Researcher: The target is sheep interleukin-8: AVLSRMSTELRCQCIKTHSTPFHPKFIKELRVIESGPHCENSEIIVKLTNGKEVCLDPKEKWVQKVVQAFLKRAEKQDP

The starting antibody Fv, numbered sequentially along each chain, is: VH: QVQLVQSGAEVKKPGASVKVSCKASGYNATKRFHHWVRQAPGQGLEWMGYIFMKVNYIKYNEKFRGKATMTSDTSASTAYMELSSLRSDDTAVYYCARRAKENDALAYWGQGTTVTVSS VL: DIVMTQSPSTLSASVGDRVTITCKASQDISDKLAWYQQKPGKAPKLLISDATTLQSGVPSRFSGSGSGTEFTLTISSLQPDDFATYFCQQDKDEPLTFGQGTKLEIK

Backbone model:
Amino acid sequence: AVLSRMSTELRCQCIKTHSTPFHPKFIKELRVIESGPHCENSEIIVKLTNGKEVCLDPKEKWVQKVVQAFLKRAEKQDP
Amino acid sequence: QVQLVQSGAEVKKPGASVKVSCKASGYNATKRFHHWVRQAPGQGLEWMGYIFMKVNYIKYNEKFRGKATMTSDTSASTAYMELSSLRSDDTAVYYCARRAKENDALAYWGQGTTVTVSS
Amino acid sequence: DIVMTQSPSTLSASVGDRVTITCKASQDISDKLAWYQQKPGKAPKLLISDATTLQSGVPSRFSGSGSGTEFTLTISSLQPDDFATYFCQQDKDEPLTFGQGTKLEIK
């Protein structure tokens, strides 16, 4: 078996990014993994309302808009 | 009451680095965007970017990518901005700011941190 | 980047005057325009958001108007406390951008 730390040539947790835009209302959870020794790129991983997890490319404009909308809604709901 | 309190003024030589802090109080800082804005002497406010602390989502104005590094310490309710490889044209007042809940404008500002870069 | 251009750069006026400051955007920003007041050594203070919405605690002599690419800030009867520099800022697209400022001076 291959351990996750032995995948150093990939370094990144995301192998492929989801390319089809979707509405931020379908995002349940969002996490960002900063660039570092394991991966030169920042990675965005979302859990959708249907339970699936997908990777989003932080450099795509539609991704930036969707993430911003999701976080802005969370900000407005906080007391 | 909402407050943003920044670290004190800094005098640096070219090539050095500086780290400015912005401590938040009176609200839950982890679920907020914290913006950074600079103002060079004379005029001109420039938006540098923001950080959303809880998920560590950071967006830079591309003009400052590589110059500025934004970080945070959520347990201390503090946002940071580090400027690297300082040059004389980095001399400015650096503000942190956040939006009001009820509108989309920057309603709350820190007092500003003056960074002076001179030989 | 959306360029914000203010006019005039400097405005001299007397207490009691009606004062108008104009801000032009290089492209349509809808109503996503804020106005700030800044006094020397102080952080900007939000006056108006979304082109026309007065921030709580701001005197009613301040008003904003416009949409699209042209916006105005009006002070209906200038008071001594109003001598300051004023900035517009668009919030339609990132990067957020500011006008170069208008310094309002006593005549």
């Amino acid at each position: 078996a291959v351990l996750s730390r032995m995948s150093t040539e990939l370094r990144c947790q995301c192998i492929k990014t989801h390319s089809t835009p979707f509405h931020p209302k379908f995002i349940k959870e969002l996490r960002v993994i900063e660039s570092g020794p394991h991966c030169e790129n920042s990675e965005i991983i979302v859990k959708l309302t249907n339970g699936k997890e997908v990777c989003l490319d932080p450099k795509e404009k539609w991704v930036q808009k969707v993430v911003q909308a999701f976080l802005k809604r969370a900000e407005k709901q906080d007391p | 009451q909402v407050q943003l309190v920044q670290s004190g003024a800094e005098v640096k030589k070219p090539g050095a680095s500086v780290k400015v802090s912005c401590k938040a109080s009176g609200y839950n800082a982890t679920k907020r965007f914290h913006h950074w804005v600079r103002q060079a002497p004379g005029q001109g406010l420039e938006w540098m970017g923001y950080i959303f602390m809880k998920v560590n989502y950071i967006k830079y104005n591309e003009k400052f990518r590589g110059k500025a590094t934004m970080t945070s310490d959520t347990s201390a309710s503090t946002a940071y901005m580090e400027l690297s490889s300082l040059r004389s044209d980095d001399t400015a007042v650096y503000y942190c700011a956040r939006r009001a809940k009820e509108n989309d404008a920057l309603a709350y500002w820190g007092q500003g941190t003056t960074v002076t870069v001179s030989s | 980047d959306i360029v914000m251009t203010q006019s005039p750069s400097t405005l001299s006026a007397s207490v009691g005057d009606r004062v108008t400051i104009t801000c032009k955007a290089s492209q349509d920003i809808s109503d996503k325009l804020a106005w700030y007041q800044q006094k020397p050594g102080k952080a900007p203070k939000l006056l108006i958001s979304d082109a026309t919405t007065l921030q709580s605690g701001v005197p009613s002599r301040f008003s904003g108007s416009g949409s699209g690419t042209e916006f105005t800030l009006t002070i209906s009867s200038l008071q001594p406390d109003d001598f300051a520099t004023y900035f517009c800022q668009q919030d339609k697209d990132e990067p957020l951008t500011f006008g170069q400022g208008t310094k309002l001076e006593i005549k």

Modeller: Every structure and binding effect here is computed, and none is measured.

Researcher: In the first trial, does heavy Lys31Ser with heavy Asn56Gly improve or worsen binding?

Modeller: Neither; the prediction is neutral, so the starting design remains the current lead. Heavy Ser31 rests against target Asp78 as lysine does. Glycine gives up a hydrogen bond to target Glu34, perhaps offset by a new salt bridge from heavy Arg32 to target Glu75.

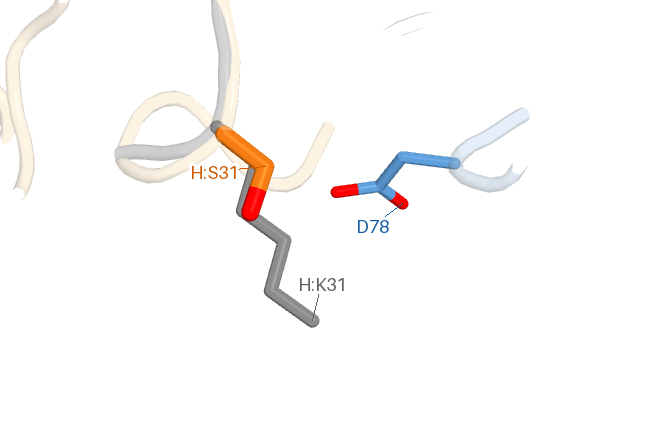
Heavy Lys31Ser beside target Asp78, with the old side chain gray, the new one orange and target residues blue. These views use one predicted model apiece and draw its polar contacts as dashes; the text follows the consensus of the predictions, so the two can differ.

Researcher: Do heavy Lys31Ile and Ile58Gln give the target a stronger partner?

Modeller: No, an equivalent one is predicted, and neither is kept. Heavy Ile31 touches target Ala74 as well as Asp78, while heavy position 58 still only grazes target Glu34. Heavy Phe33 loses its backbone hydrogen bond to target Glu75, possibly cancelling any benefit.

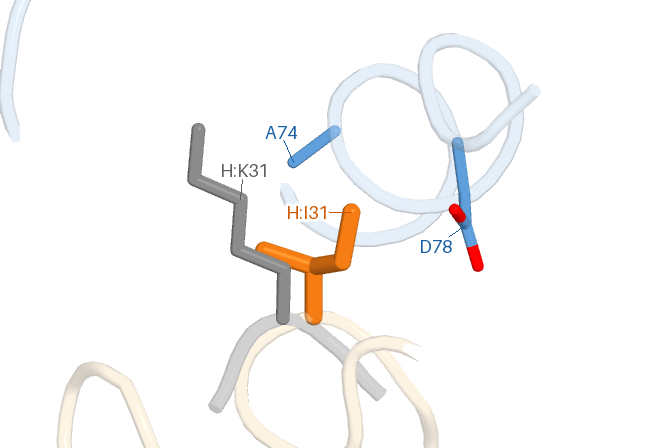
Heavy Lys31Ile with target Ala74 and Asp78.

Researcher: Would heavy Asn28Arg with heavy Lys59Asn be a step backward?

Modeller: No, the prediction is more like standing still, so the current lead stays. Heavy Arg28 forms a salt bridge with target Asp78, which asparagine hardly reaches, and lies against target Pro79. The shorter heavy Asn59 loses the hydrogen bond to target Gln64, suggesting an even trade.

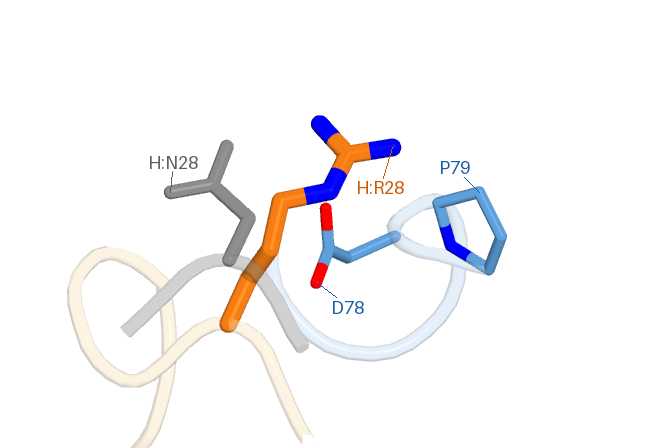
Heavy Asn28Arg with target Asp78 and Pro79.

Researcher: Are heavy Tyr50Leu and Arg99Leu tolerated without loss of affinity?

Modeller: Yes, and predicted affinity even improves slightly, making this the current lead. Heavy Arg99, in CDR-H3, holds a positive charge near target Lys72, and leucine removes that likely repulsion. Heavy position 50 still only brushes target Gln68, but heavy Tyr57 now hydrogen-bonds to that glutamine. Either replacement could be responsible.

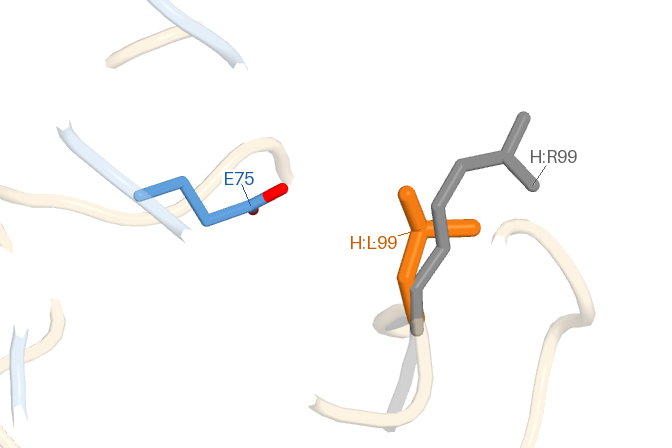
Heavy Arg99Leu with target Glu75.

Researcher: Can you tell me whether heavy Lys31His with heavy Phe33Asn improves or worsens binding?

Modeller: It greatly worsens predicted binding, and both are dropped. Heavy Phe33, in CDR-H1, lies against Gln68, Leu71 and Lys72 on the target's helix. Asparagine exchanges that packing for hydrogen bonds to target Gln68 and Glu75, while heavy His31 adds one to target Asp78. Polar bonds apparently cannot make up for the ring, and heavy Tyr57 also loses its bond to target Gln68.

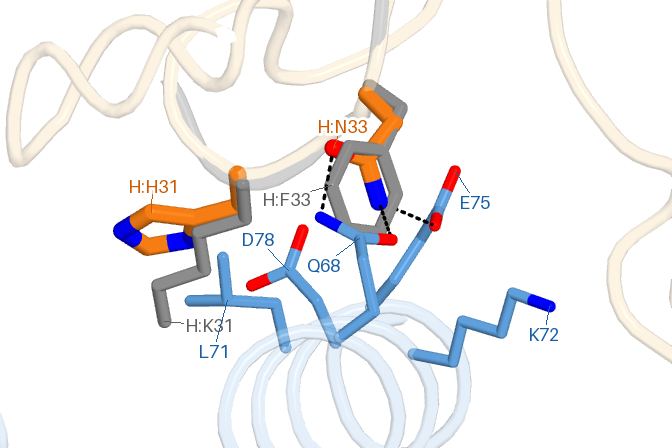
Heavy Phe33Asn and Lys31His with target Gln68, Leu71, Lys72, Glu75 and Asp78.

Researcher: Could you check whether heavy Lys31Asn and Asn56Tyr make a stronger partner than the current lead?

Modeller: They make a weaker one in the prediction. Heavy position 31 still touches target Asp78. Heavy Tyr56 stays against target Glu34 but lacks asparagine's hydrogen bond, and neighbouring heavy Tyr57 loses target Ile44. The added bulk may unsettle CDR-H2.

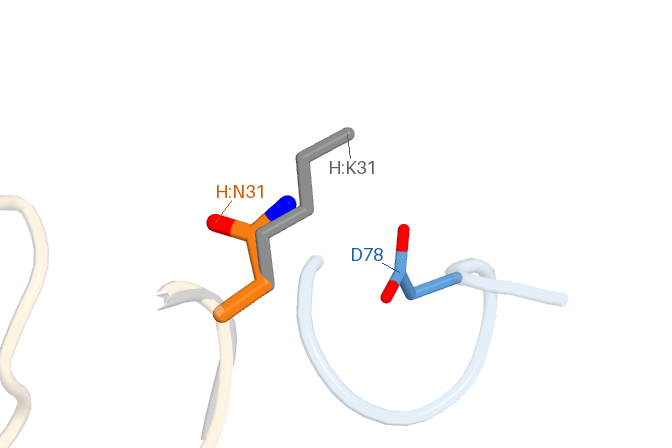
Heavy Lys31Asn with target Asp78.

Researcher: Would heavy Phe52His with heavy Lys101Tyr set this binder back?

Modeller: No, modelled binding stands about still, and the pair is not adopted. Histidine keeps phenylalanine's contact with target Leu71, although heavy Tyr57 loses its own. Heavy Tyr101 swaps a hydrogen bond to the backbone of target Asp78 for packing against target Pro79. A new salt bridge between light Asp93 and target Lys65 may help balance the losses.

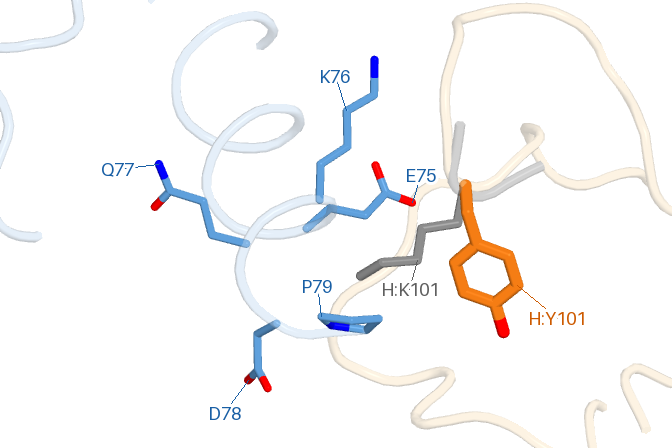
Heavy Lys101Tyr with target Glu75 through Pro79.

Researcher: Can the binder take heavy Tyr57Asn and Asp104Glu without losing affinity?

Modeller: No, much predicted affinity is lost. Heavy Tyr57 covers a hydrophobic patch of target Val32, Ile44, Val67 and Leu71 while hydrogen-bonding to target Gln68. The small asparagine only touches Gln68 and Leu71 there. Heavy Glu104 also moves a salt bridge from target Lys72 to Lys76. The uncovered patch seems the likelier cause, though this trial cannot separate them.

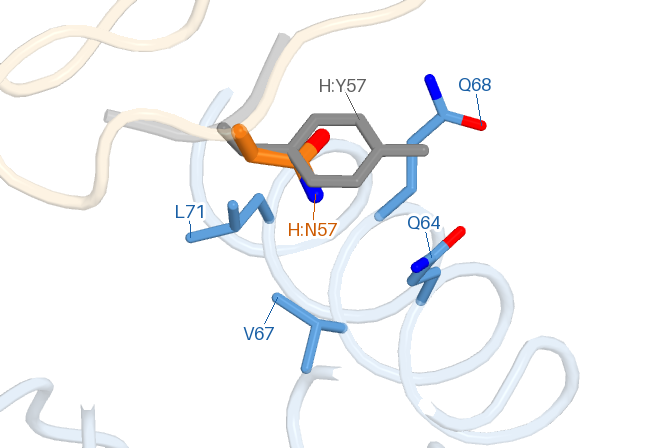
Heavy Tyr57Asn with target Gln64, Val67, Gln68 and Leu71, the old binder overlaid on the new pose.

Researcher: Does heavy Lys31Ser with light Glu94Gln help or hurt binding?

Modeller: It helps predicted binding, and both enter the current lead. Serine only skims target Asp78, where lysine makes closer contact. Light Gln94, in CDR-L3, keeps the hydrogen bond to target Gln68. Shedding charges that lack salt bridges might make water easier to displace, but the contacts alone do not explain the gain.

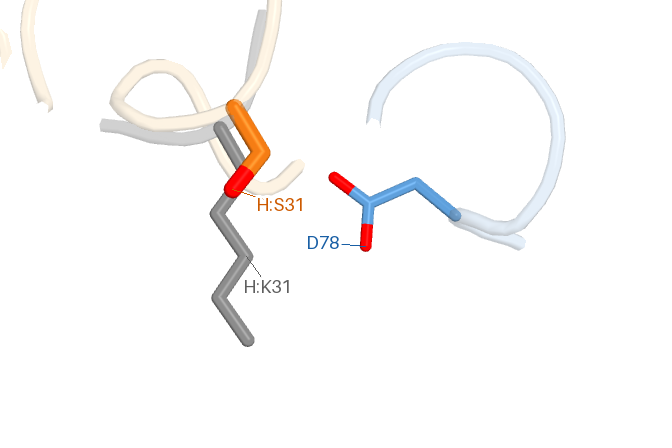
Heavy Lys31Ser with target Asp78.

Researcher: Does the target get a stronger partner from heavy Ser31Arg and light Asp93Ser?

Modeller: No, a comparable one is expected, so the current lead stands. Arginine, like serine, hardly engages target Glu75 or Asp78, despite its complementary charge. Light Ser93 forfeits the salt bridge to target Lys61, which suggests that bridge is dispensable.

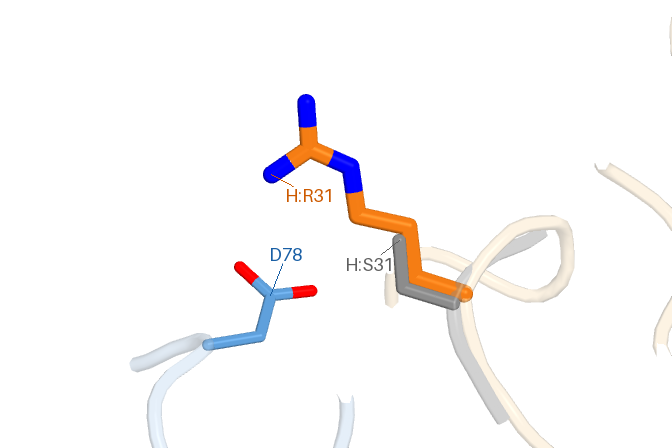
Heavy Ser31Arg with target Asp78.

Researcher: Would heavy Phe33Ser with heavy Tyr57His be a step backward?

Modeller: Yes, predicted binding worsens sharply. Serine hydrogen-bonds to target Glu75 but abandons phenylalanine's packing along the helix. Histidine retains target Val67 and Leu71 while losing Val32, Ile44 and Gln68. Both smaller, more polar residues probably cover too little nonpolar surface.

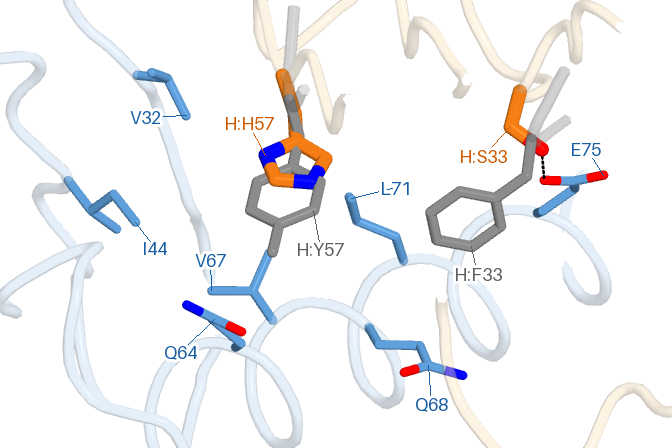
Heavy Tyr57His and Phe33Ser with target Val32, Ile44, Gln64, Val67, Gln68, Leu71 and Glu75.

Researcher: Are heavy Asn28His and light Asp93Glu tolerated?

Modeller: Yes, with computed affinity about unchanged, though neither is carried forward. Histidine sits against target Asp78 as asparagine does. Light Glu93 keeps the negative charge yet loses the bridge to target Lys61, again without evident cost.

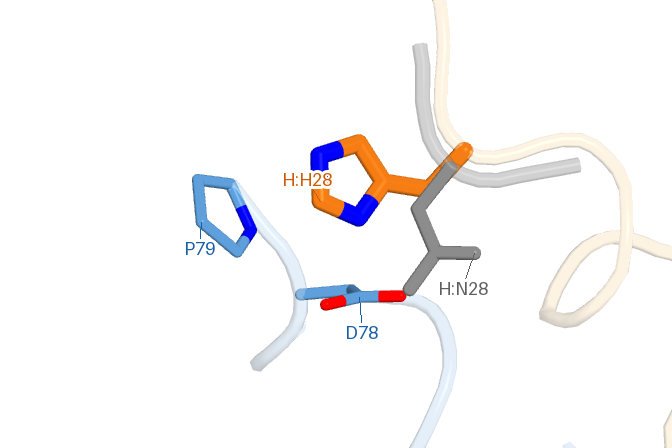
Heavy Asn28His with target Asp78 and Pro79.

Researcher: Do heavy Leu50Gln and Lys101Asn improve binding or worsen it?

Modeller: They are predicted to worsen it. Heavy Gln50 hydrogen-bonds to target Gln68, which leucine only brushes, while heavy Tyr57 loses both its bond and its packing there. The new glutamine may compete for that partner. Heavy position 101 also trades its bond to the backbone of target Asp78 for one from its own backbone to target Lys76, so the cause is uncertain.

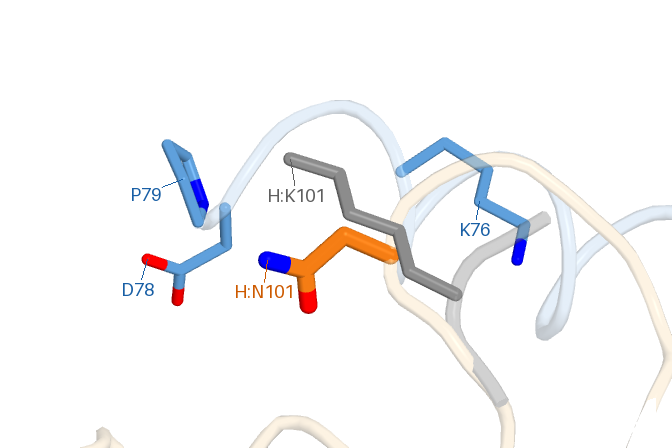
Heavy Lys101Asn with target Lys76, Asp78 and Pro79.

Researcher: Could you check whether heavy Arg32Asn and Tyr57Phe give a stronger partner?

Modeller: A far weaker one is predicted. Phenylalanine preserves much of tyrosine's packing but loses target Ile44 and, lacking the hydroxyl, the hydrogen bond to target Gln68. Heavy Asn32 still touches target Glu75 and bonds to Asp78, but offers these acidic residues no positive charge. Heavy Lys59 also lets go of target Gln64. The hydroxyl, the charge or both may matter.

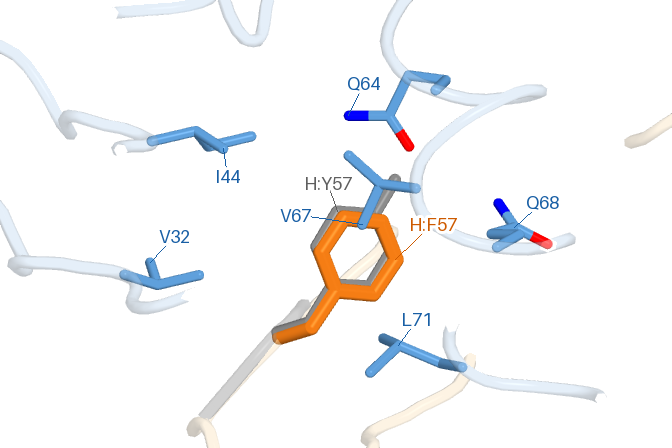
Heavy Tyr57Phe with target Val32, Ile44, Gln64, Val67, Gln68 and Leu71.

Researcher: Would light Asp93Glu with light Gln94Tyr move the binder backward?

Modeller: Yes, modelled binding worsens. Light Glu93 loses the bridge to target Lys61, and light Tyr94 leans on target Gln68 without glutamine's hydrogen bond. Since light Asp93Glu is tolerated alongside heavy Asn28His, the tyrosine is the likelier cause.

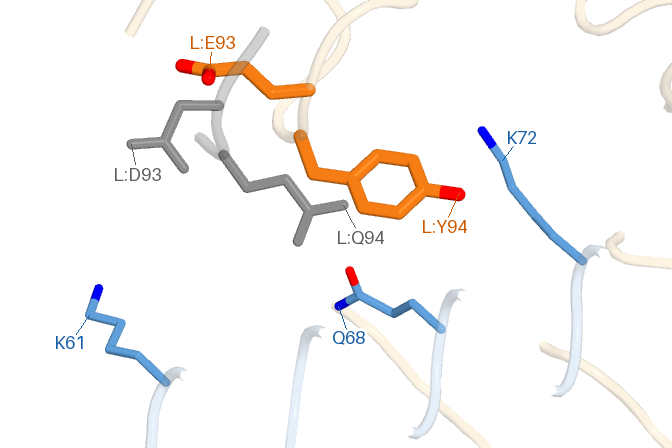
Light Gln94Tyr and Asp93Glu with target Lys61, Gln68 and Lys72.

Researcher: Are heavy Asn103His and Ala107Asp tolerated without loss of affinity?

Modeller: Yes, predicted affinity even rises slightly, and both join the current lead. Heavy His103 hydrogen-bonds through its backbone to target Lys72, whereas asparagine has no lasting contact. Heavy position 107 has none before or after. Elsewhere, heavy Asn28 gains a hydrogen bond to target Asp78 and heavy Arg32 a salt bridge to target Glu75, so the benefit may come indirectly from how the loops settle.

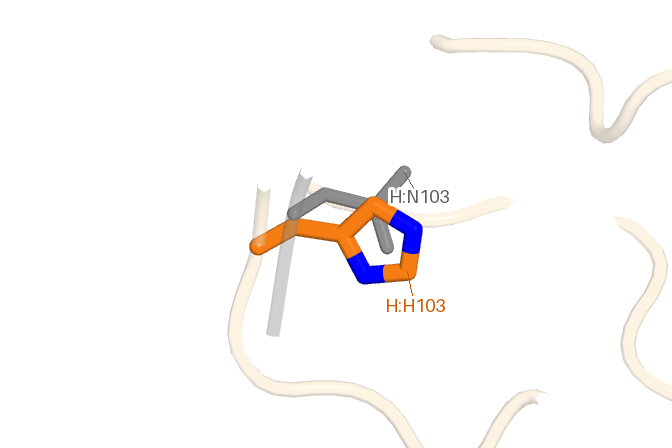
Heavy Asn103His, with no target residue near enough to be drawn.

Researcher: Which design is best overall?

Modeller: The one carrying heavy Lys31Ser, Tyr50Leu, Arg99Leu, Asn103His and Ala107Asp with light Glu94Gln. It is predicted to bind far better than the start, through a confidently modelled interface: VH: QVQLVQSGAEVKKPGASVKVSCKASGYNATSRFHHWVRQAPGQGLEWMGLIFMKVNYIKYNEKFRGKATMTSDTSASTAYMELSSLRSDDTAVYYCARLAKEHDALDYWGQGTTVTVSS VL: DIVMTQSPSTLSASVGDRVTITCKASQDISDKLAWYQQKPGKAPKLLISDATTLQSGVPSRFSGSGSGTEFTLTISSLQPDDFATYFCQQDKDQPLTFGQGTKLEIK

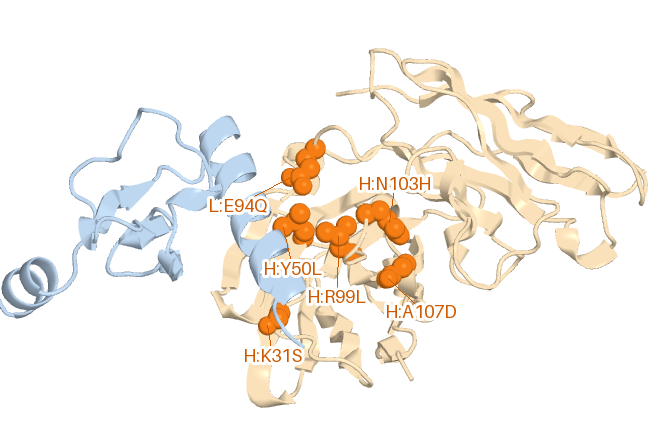
The final complex, with the target pale blue, the binder pale orange and side chains that differ from the start as orange spheres.

Researcher: What does this target want from a binder?

Modeller: The predictions favor aromatic cover over its helix and adjoining strands: phenylalanine at heavy 33 and tyrosine at heavy 57, with heavy Phe52 and Val55 also meeting target Leu71. They favor hydrogen bonds to target Gln68 from heavy Tyr57 and light Gln94, with nonpolar leucine nearby at heavy 50. Around this core they favor compatible charges: heavy Arg32 by target Glu75, and heavy Asp104 and neutral Leu99 by target Lys72. Heavy positions 28 and 31 and light 93 appear permissive.

Because replacements come in pairs, these individual roles are inferred. Still, the predictions argue against small polar residues at heavy 33 or 57, bulky tyrosine at heavy 56 or light 94, and changes that break the hydrogen bond between heavy Tyr57 and target Gln68.